Designing a small binder for a Cytophagales methyltransferase

The target is a class I SAM-dependent methyltransferase from Cytophagales, or possibly one domain of it. Its site is formed mostly by loops, which present aromatic side chains, exposed backbone and a glycine-rich stretch. The binder is a helical protein of 77 residues.

Target sequence: MELDIAINLIRSGVEDLGGPQVWSDLGAGRGLFTQALSTLLPVQSSIYAIDKEETALAHIHVKAGITLHKLRLNFIHDDLPDLKLDGAILANSLHYVKDKHSFLAKLGNSLKADARIILVEYDTDVPNQWVPYPLSFTSATKLFSQKGYKSIQKIGETISVYQRANIYASLVR

Starting binder: GEEAFLERIRRGDRAAIAQAIELVERRLAEAEERGLDDEDNDTPEGRRIRRMKRAFREFVAMEDDGALARAARLLLQ

Co-folded model of the target and the binder:
């Protein structure tokens, strides 16, 4: 996925922020969405790129004016630090989580009360070897509503080169 | 040739990408069935298959054509 496509997918979710932000990219990989987020956040914002693979984290860089913190953690199984996050992005990473309810409770402990979640996933519920616990937009709406989030809004969509289903981006708040 | 195919993947050529996905997934499924990708298999082939699997996971995670090309290069060695 090209960087400009990733930026356009999530842009609407990071508007009207007012000042510097603290965000995480949970399952950052090589940092496509970390980099995309860095172009959209106010200067002096911080991003915590979280991934279990140190070699993936080594490739990550961000726009000037953004502070990058690289944390080598398994976001599924490890405790998350209490970062008081203004937002979190889960880009093609929530589909690795079997017990999404327990995970979202854990994530909630690191979020401010008015924090945002940006979700980027394949719009399908059909699993495969590489996407074991998929989450269509309809299923995401049900999940986050059950967790007490008040608004789940699709903010972008793009064609997948891997799946027949599109990739969607949602703002959860 | 090999390098022309890899360059088509890197450029986002849909036909080359579809072919690379099929070839890499088939090889990785074969390797898993035979136990060739086990951490205990420290042969050159076992290590190459694990690198291919990692590159393919990167492709799926970010839809990164470069990662798919890396997986396809490892397949064609």
């Amino acid at each position: 996925m090209e960087l400009d496509i990733a930026i356009n997918l999530i842009r609407s979710g990071v508007e009207d922020l007012g000042g510097p932000q603290v965000w995480s990219d949970l399952g950052a990989g090589r940092g496509l969405f970390t980099q995309a987020l860095s172009t959209l956040l106010p200067v002096q914002s911080s991003i915590y790129a979280i991934d279990k693979e140190e070699t993936a984290l080594a490739h990550i860089h961000v726009k000037a004016g953004i502070t990058l913190h690289k944390l080598r953690l398994n976001f599924i199984h490890d405790d998350l630090p209490d970062l008081k996050l203004d937002g979190a992005i889960l880009a093609n990473s929530l589909h690795y989580v079997k017990d999404k309810h327990s995970f979202l409770a854990k994530l909630g402990n690191s979020l401010k009360a008015d924090a945002r979640i940006i979700l980027v996933e394949y719009d399908t519920d059909v699993p495969n070897q590489w996407v074991p616990y998929p989450l269509s937009f309809t299923s995401a709406t049900k999940l986050f509503s059950q967790k007490g989030y008040k608004s789940i809004q699709k903010i972008g969509e793009t064609i997948s080169v891997y799946q027949r289903a599109n990739i969607y981006a949602s703002l959860v708040r | 040739g090999e390098e022309a195919f890899l360059e088509r993947i890197r450029r986002g050529d849909r036909a080359a990408i579809a072919q690379a996905i099929e070839l890499v997934e088939r090889r990785l499924a074969e390797a898993e069935e035979r136990g060739l990708d086990d951490e205990d298999n420290d042969t050159p082939e076992g290590r190459r298959i694990r690198r291919m699997k990692r590159a393919f996971r990167e492709f799926v995670a970010m839809e990164d054509d470069g990662a798919l090309a890396r997986a396809a290069r490892l397949l064609l060695q």

All structures and outcomes here come from computational prediction, and real binding may differ.

At the start, the binder's second and third helices lie against target W130, V161 and Y162. The end of the third helix reaches target M1, L32 and N92, and the fourth helix passes near target R30. Each step mutates the reference, meaning the best design so far, and is compared with it.

The first step is K53→R, and computed binding holds about level. Both lysine and arginine rest against target W130, suggesting that either long, positive side chain can cover this ring. The starting design remains the reference.

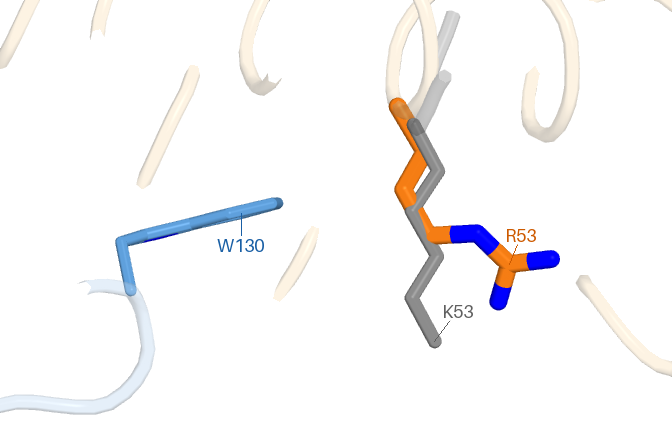
Binder K53→R beside target W130, with the old side chain gray, the new one orange and target residues blue, as in all the close-ups. Here and below, any dashes link polar atoms that lie close in one sampled model; the text counts only contacts that most of the models share.

With A61→L and E63→A together, computed binding goes down sharply. The variant has no reliable placement on the target. In the reference, binder A61 makes a backbone hydrogen bond to target N92, while binder E63 bonds to the side chains of target Y122 and S160 and the backbone of V161 and Y162. Alanine cannot supply that network, and leucine may crowd its neighbors, but the two effects cannot be separated.

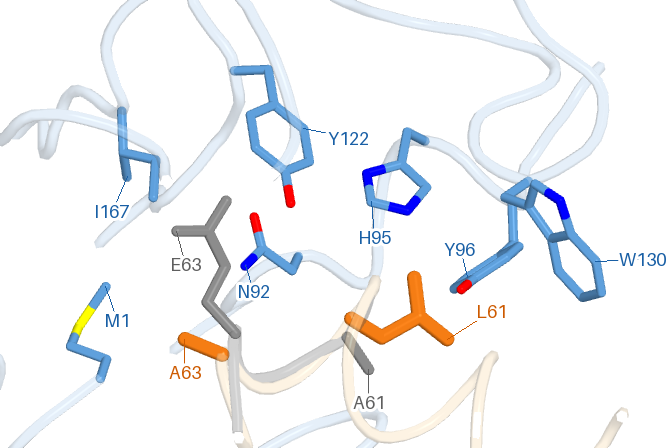
A61→L and E63→A laid onto the earlier design's pose, near target M1, N92, Y122 and I167.

Next comes A67→R, and computed binding goes up. The alanine has no consistent contact, whereas the arginine sits near target R30, and binder R70 no longer does. One close pair of positive charges replaces another, so the contacts do not explain the gain. This variant becomes the reference.

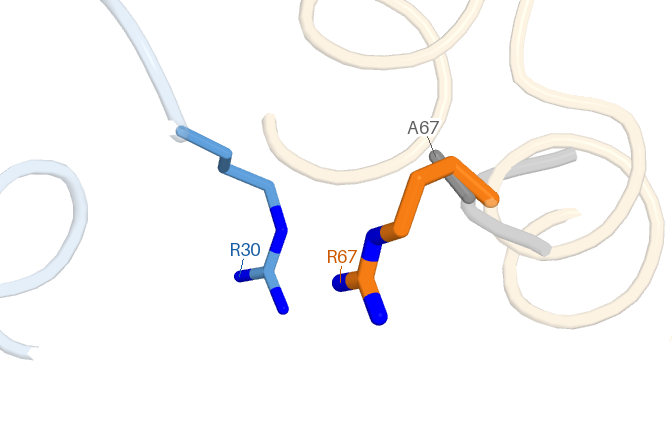
A67→R beside target R30.

Pairing V60→F with E63→F sends computed binding far down. No dependable bound arrangement emerges. Binder V60 had nestled against target W130 and Y162, where a phenyl ring may be too large, and phenylalanine at 63 has none of glutamate's side-chain hydrogen bonding. Either could be responsible.

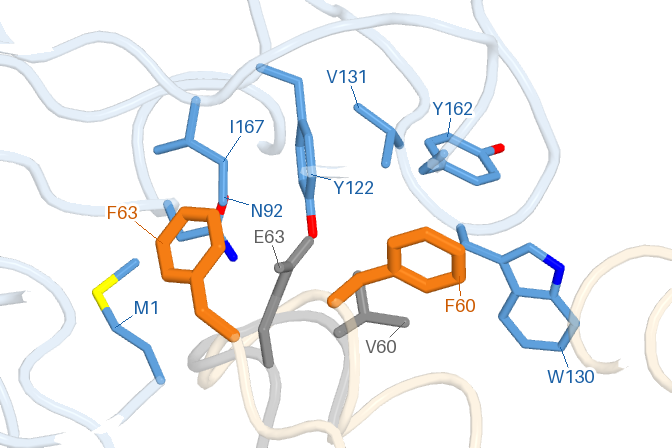
V60→F and E63→F among target Y122, W130, Y162 and I167.

For E58→Q with M62→G, computed binding goes up. Binder Q58 leans on target R30 as the glutamate did. Binder G62 gives up methionine's contact with target L32 but keeps the backbone hydrogen bond to target M1. No new contact accounts for the improvement, and neither mutation can be credited alone. Both enter the reference.

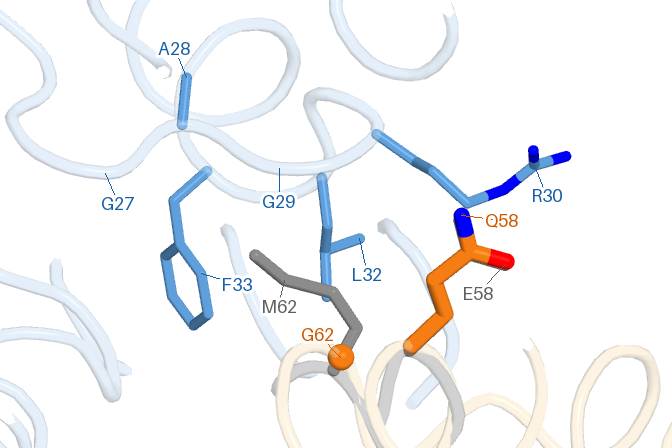
E58→Q and M62→G near target G27 through R30, L32 and F33.

The next step combines I17→Y and R67→L, and computed binding goes down a long way. Binder Y17 makes fuller contact with target V161 than isoleucine did, and binder E25 settles against target W130. However, L67 only grazes target R30, which the reference's arginine now lies against. Removing a like-charge pair does not guarantee a gain, though the tyrosine may share the blame.

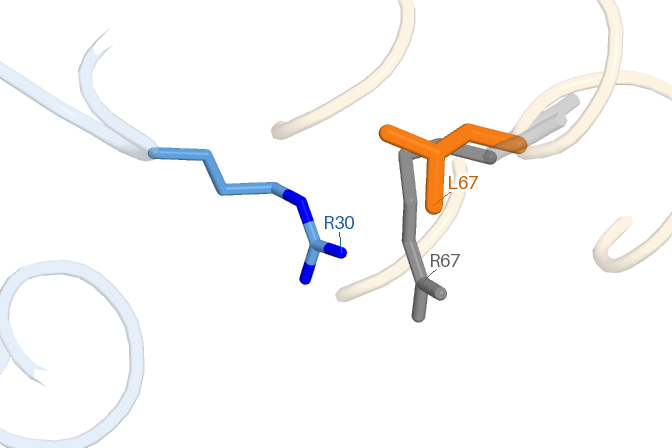
R67→L beside target R30.

When A61→H and G62→Q are made together, computed binding goes up. Binder H61 keeps the backbone bond to target N92, rests against that residue, and adds hydrogen bonds to the backbone of target G27 and A91. Binder Q62 bonds to the backbone of target A28 and L32 and restores side-chain contact with L32. Elsewhere, binder R54 gains a salt bridge to target E53. Polar side chains plausibly suit this region because its exposed backbone needs hydrogen-bond partners. The pair is carried forward, with the credit shared.

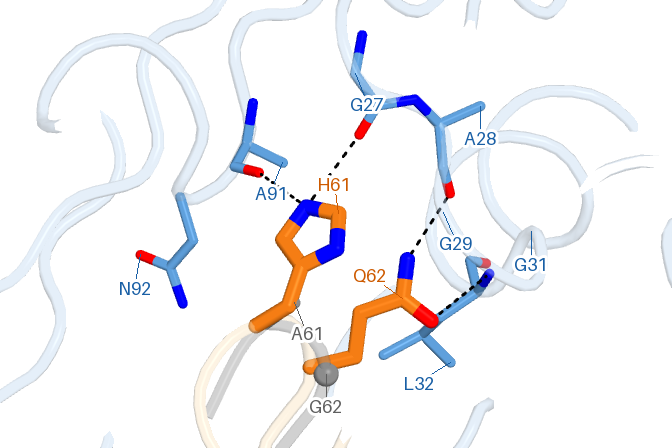
A61→H and G62→Q among target G27, A28, L32, A91 and N92.

With K53→R and Q62→R, computed binding goes down steeply. Binder R53 still covers target W130. Binder R62 reaches target F33 and bonds to the backbone of target G27, A28 and A91, but binder H61 loses its own bond to A91, and the R54 salt bridge disappears. Since K53→R made little difference earlier, the likelier cause is R62 competing with its neighbor.

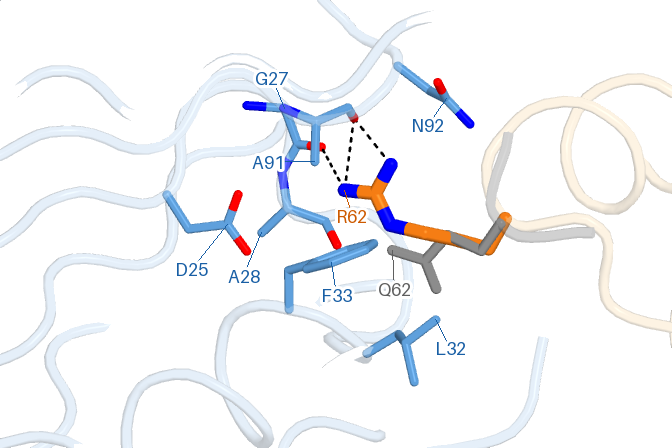
Q62→R among target G27, A28, L32, F33 and A91.

Changing F56→L and R57→E together also takes computed binding far down. The model cannot place this variant with confidence. Both original side chains lie against target W130, and F56 also meets target Y162. The pair of mutations removes an aromatic ring and reverses a charge beside the tryptophan.

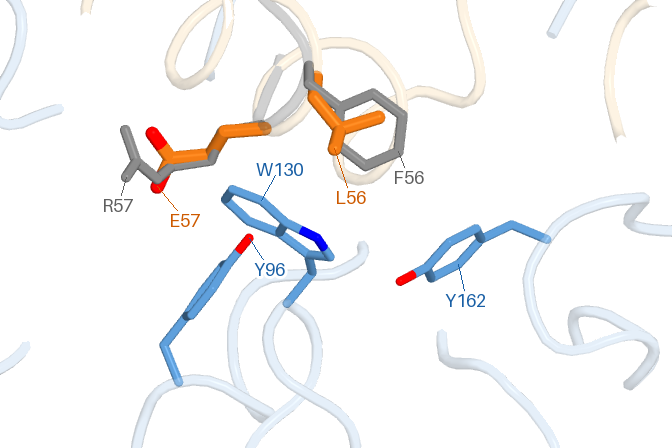
F56→L and R57→E near target Y96, W130 and Y162.

On its own, F56→L makes computed binding go down. Leucine retains contact with target W130 but loses Y162, so phenylalanine's value probably lies in spanning both rings. The hydrogen bond from binder E32 to target Q129 and the R54 salt bridge also go. This loss is smaller than the previous one, implying that R57→E added harm there.

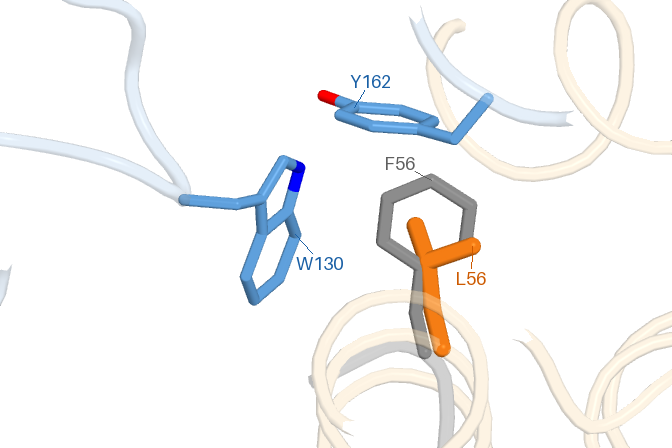
F56→L beside target W130 and Y162.

Computed binding goes down as well for R14→K with F56→L. Binder R14 only brushes target I159, S160 and V161, and lysine makes no lasting contact. Leucine again misses target Y162, and the bond to target Q129 is again lost. The result resembles F56→L alone, so it says little about position 14.

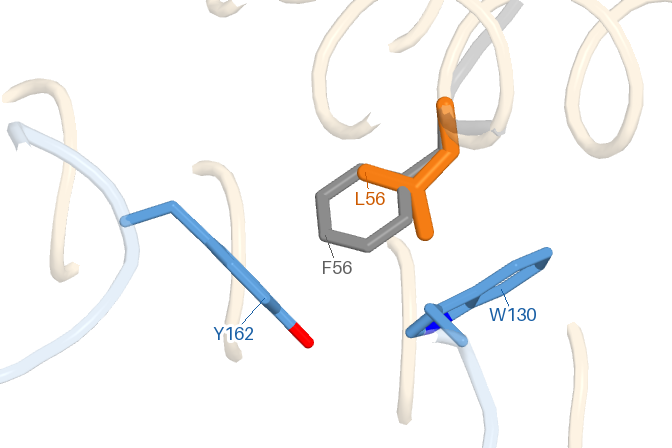
F56→L, from the variant that also carries R14→K, with target W130 and Y162.

The following step is F56→H with E63→I, and computed binding goes down heavily. Histidine touches target W130 but not Y162. Isoleucine keeps the backbone bond to target M1 and contact with target Y122 and I167, yet loses all of glutamate's other hydrogen bonds. Binder E25, L28 and K53 also lose interactions with W130, while binder I17, E25 and A29 pick up new contacts. These apparently fail to compensate, although neither mutation is isolated.

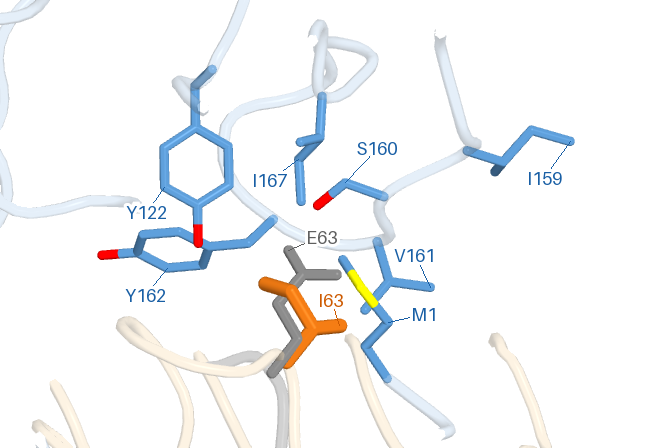
E63→I among target M1, Y122, S160, V161, Y162 and I167.

For R67→F alone, computed binding goes down by a wide margin. The ring still lies against target R30 and removes the like-charge pairing, which looks attractive on paper. But three interactions vanish elsewhere: binder E25 with target W130, binder R54 with target E53, and binder H61 with target A91. Position 67 may influence how the whole binder sits.

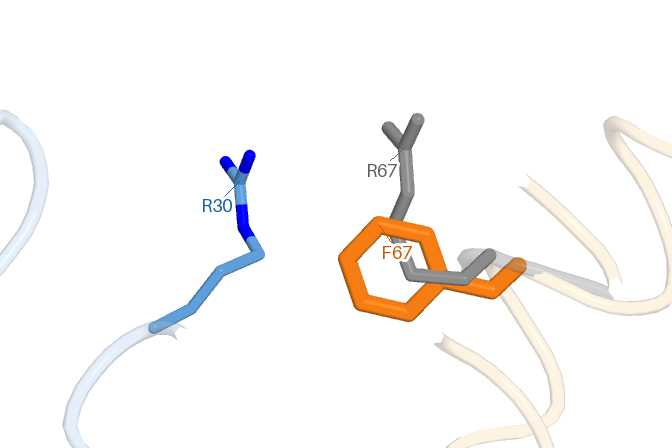
R67→F beside target R30.

Two tyrosines, R14→Y and R67→Y, send computed binding far down. Binder Y14 gains contact and a backbone hydrogen bond with target Q163, while Y67 scarcely reaches target R30. Despite added contacts with target V161 and M1, the R54 salt bridge goes, as do the bonds from binder H61 to target A91 and binder Q62 to target A28. This fits a preference for arginine at 67, though Y14 may contribute.

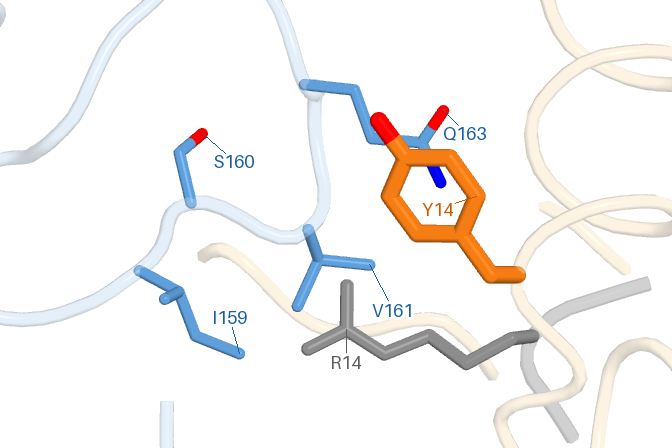
R14→Y near target I159, S160, V161 and Q163.

With Q62→K, computed binding goes down. Lysine trades glutamine's bonds to target A28 and L32 for the backbone of G27 and A91, and touches target F33. Binder H61 loses A91 and gains a bond to the backbone of target N92, and the R54 salt bridge breaks. As with arginine, a long positive side chain seems to take over a partner of the histidine.

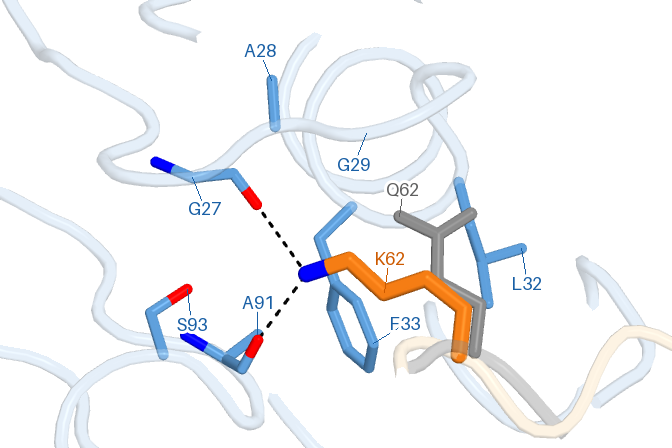
Q62→K among target G27, A28, L32, F33 and A91.

Trying Q62→Y, computed binding goes down greatly. Tyrosine lies along target G29 and R30 and bonds to the R30 backbone, abandoning A28 and L32. Binder H61 gains a bond to the target N92 backbone but loses both G27 and A91, and the salt bridge is again absent. The ring is probably too bulky to sit where glutamine does.

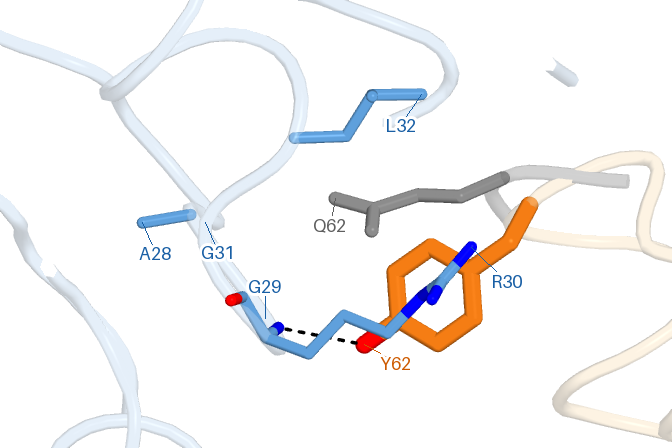
Q62→Y beside target A28 through L32.

After E25→D, computed binding is essentially unchanged. The shorter acid keeps the hydrogen bond to target W130 and loses the one to target Y162, which therefore seems dispensable. The reference keeps glutamate.

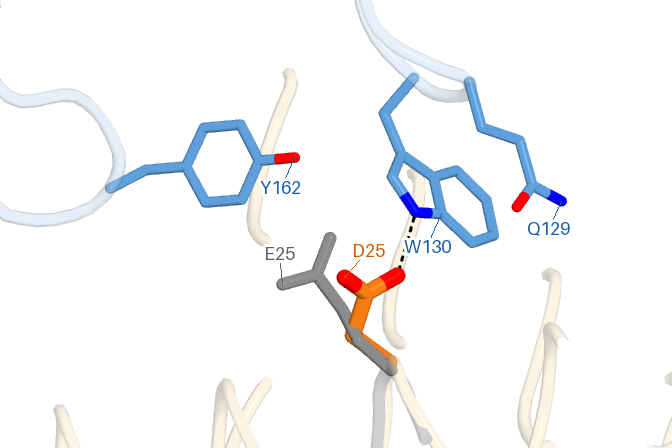
E25→D near target Q129, W130 and Y162.

With I21→W, computed binding goes down drastically. Binder I21 fits against target Y162, whereas the tryptophan variant finds no trustworthy position. The large indole probably cannot be accommodated there.

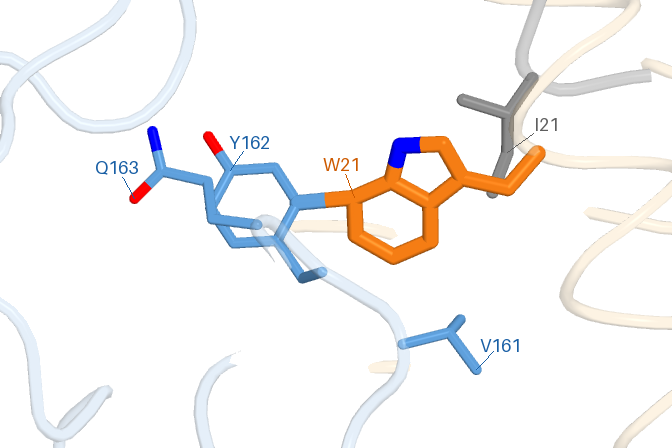
I21→W near target V161, Y162 and Q163.

The best design overall is the one established by A61→H and G62→Q. Relative to the start it carries E58→Q, A61→H, M62→Q and A67→R. Its predicted binding is far better, and its interface is modelled with confidence.

Final binder: GEEAFLERIRRGDRAAIAQAIELVERRLAEAEERGLDDEDNDTPEGRRIRRMKRAFRQFVHQEDDGRLARAARLLLQ

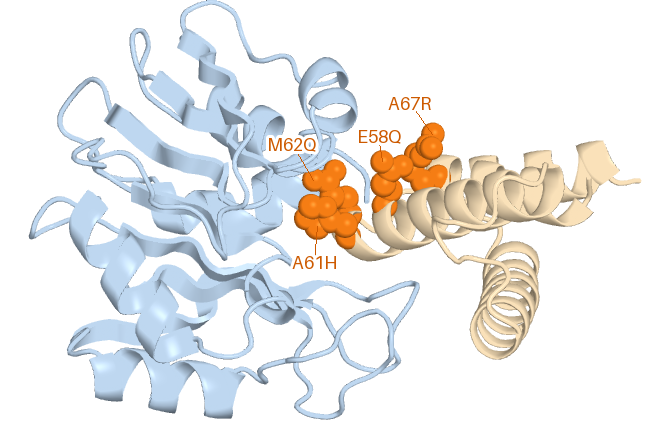
The whole final complex, with the target pale blue, the binder pale orange and side chains that differ from the start as orange spheres.

For this target, the predictions favor a close-fitting hydrophobic surface around its W130, V161 and Y162, formed by binder I21, L28, F56, F59 and V60, although L28 and F59 are never varied. Phenylalanine at 56 spans both target rings, and tryptophan at 21 is best avoided. Beside W130, binder position 53 accepts lysine or arginine and position 25 accepts either acid, while reversing the charge at 57 looks costly.

The predictions also favor polar side chains where the target exposes its backbone. Binder E63 ties together target Y122 and the S160 to Y162 loop, and every variant with a nonpolar replacement fares much worse, though always with a second mutation present. Binder H61 and Q62 work together at the glycine-rich loop and target A91, where lysine, arginine or tyrosine at 62 appears to disturb the arrangement. Near target R30, the favored design has glutamine at 58 and, despite the like charge, arginine at 67 rather than a hydrophobic or aromatic residue.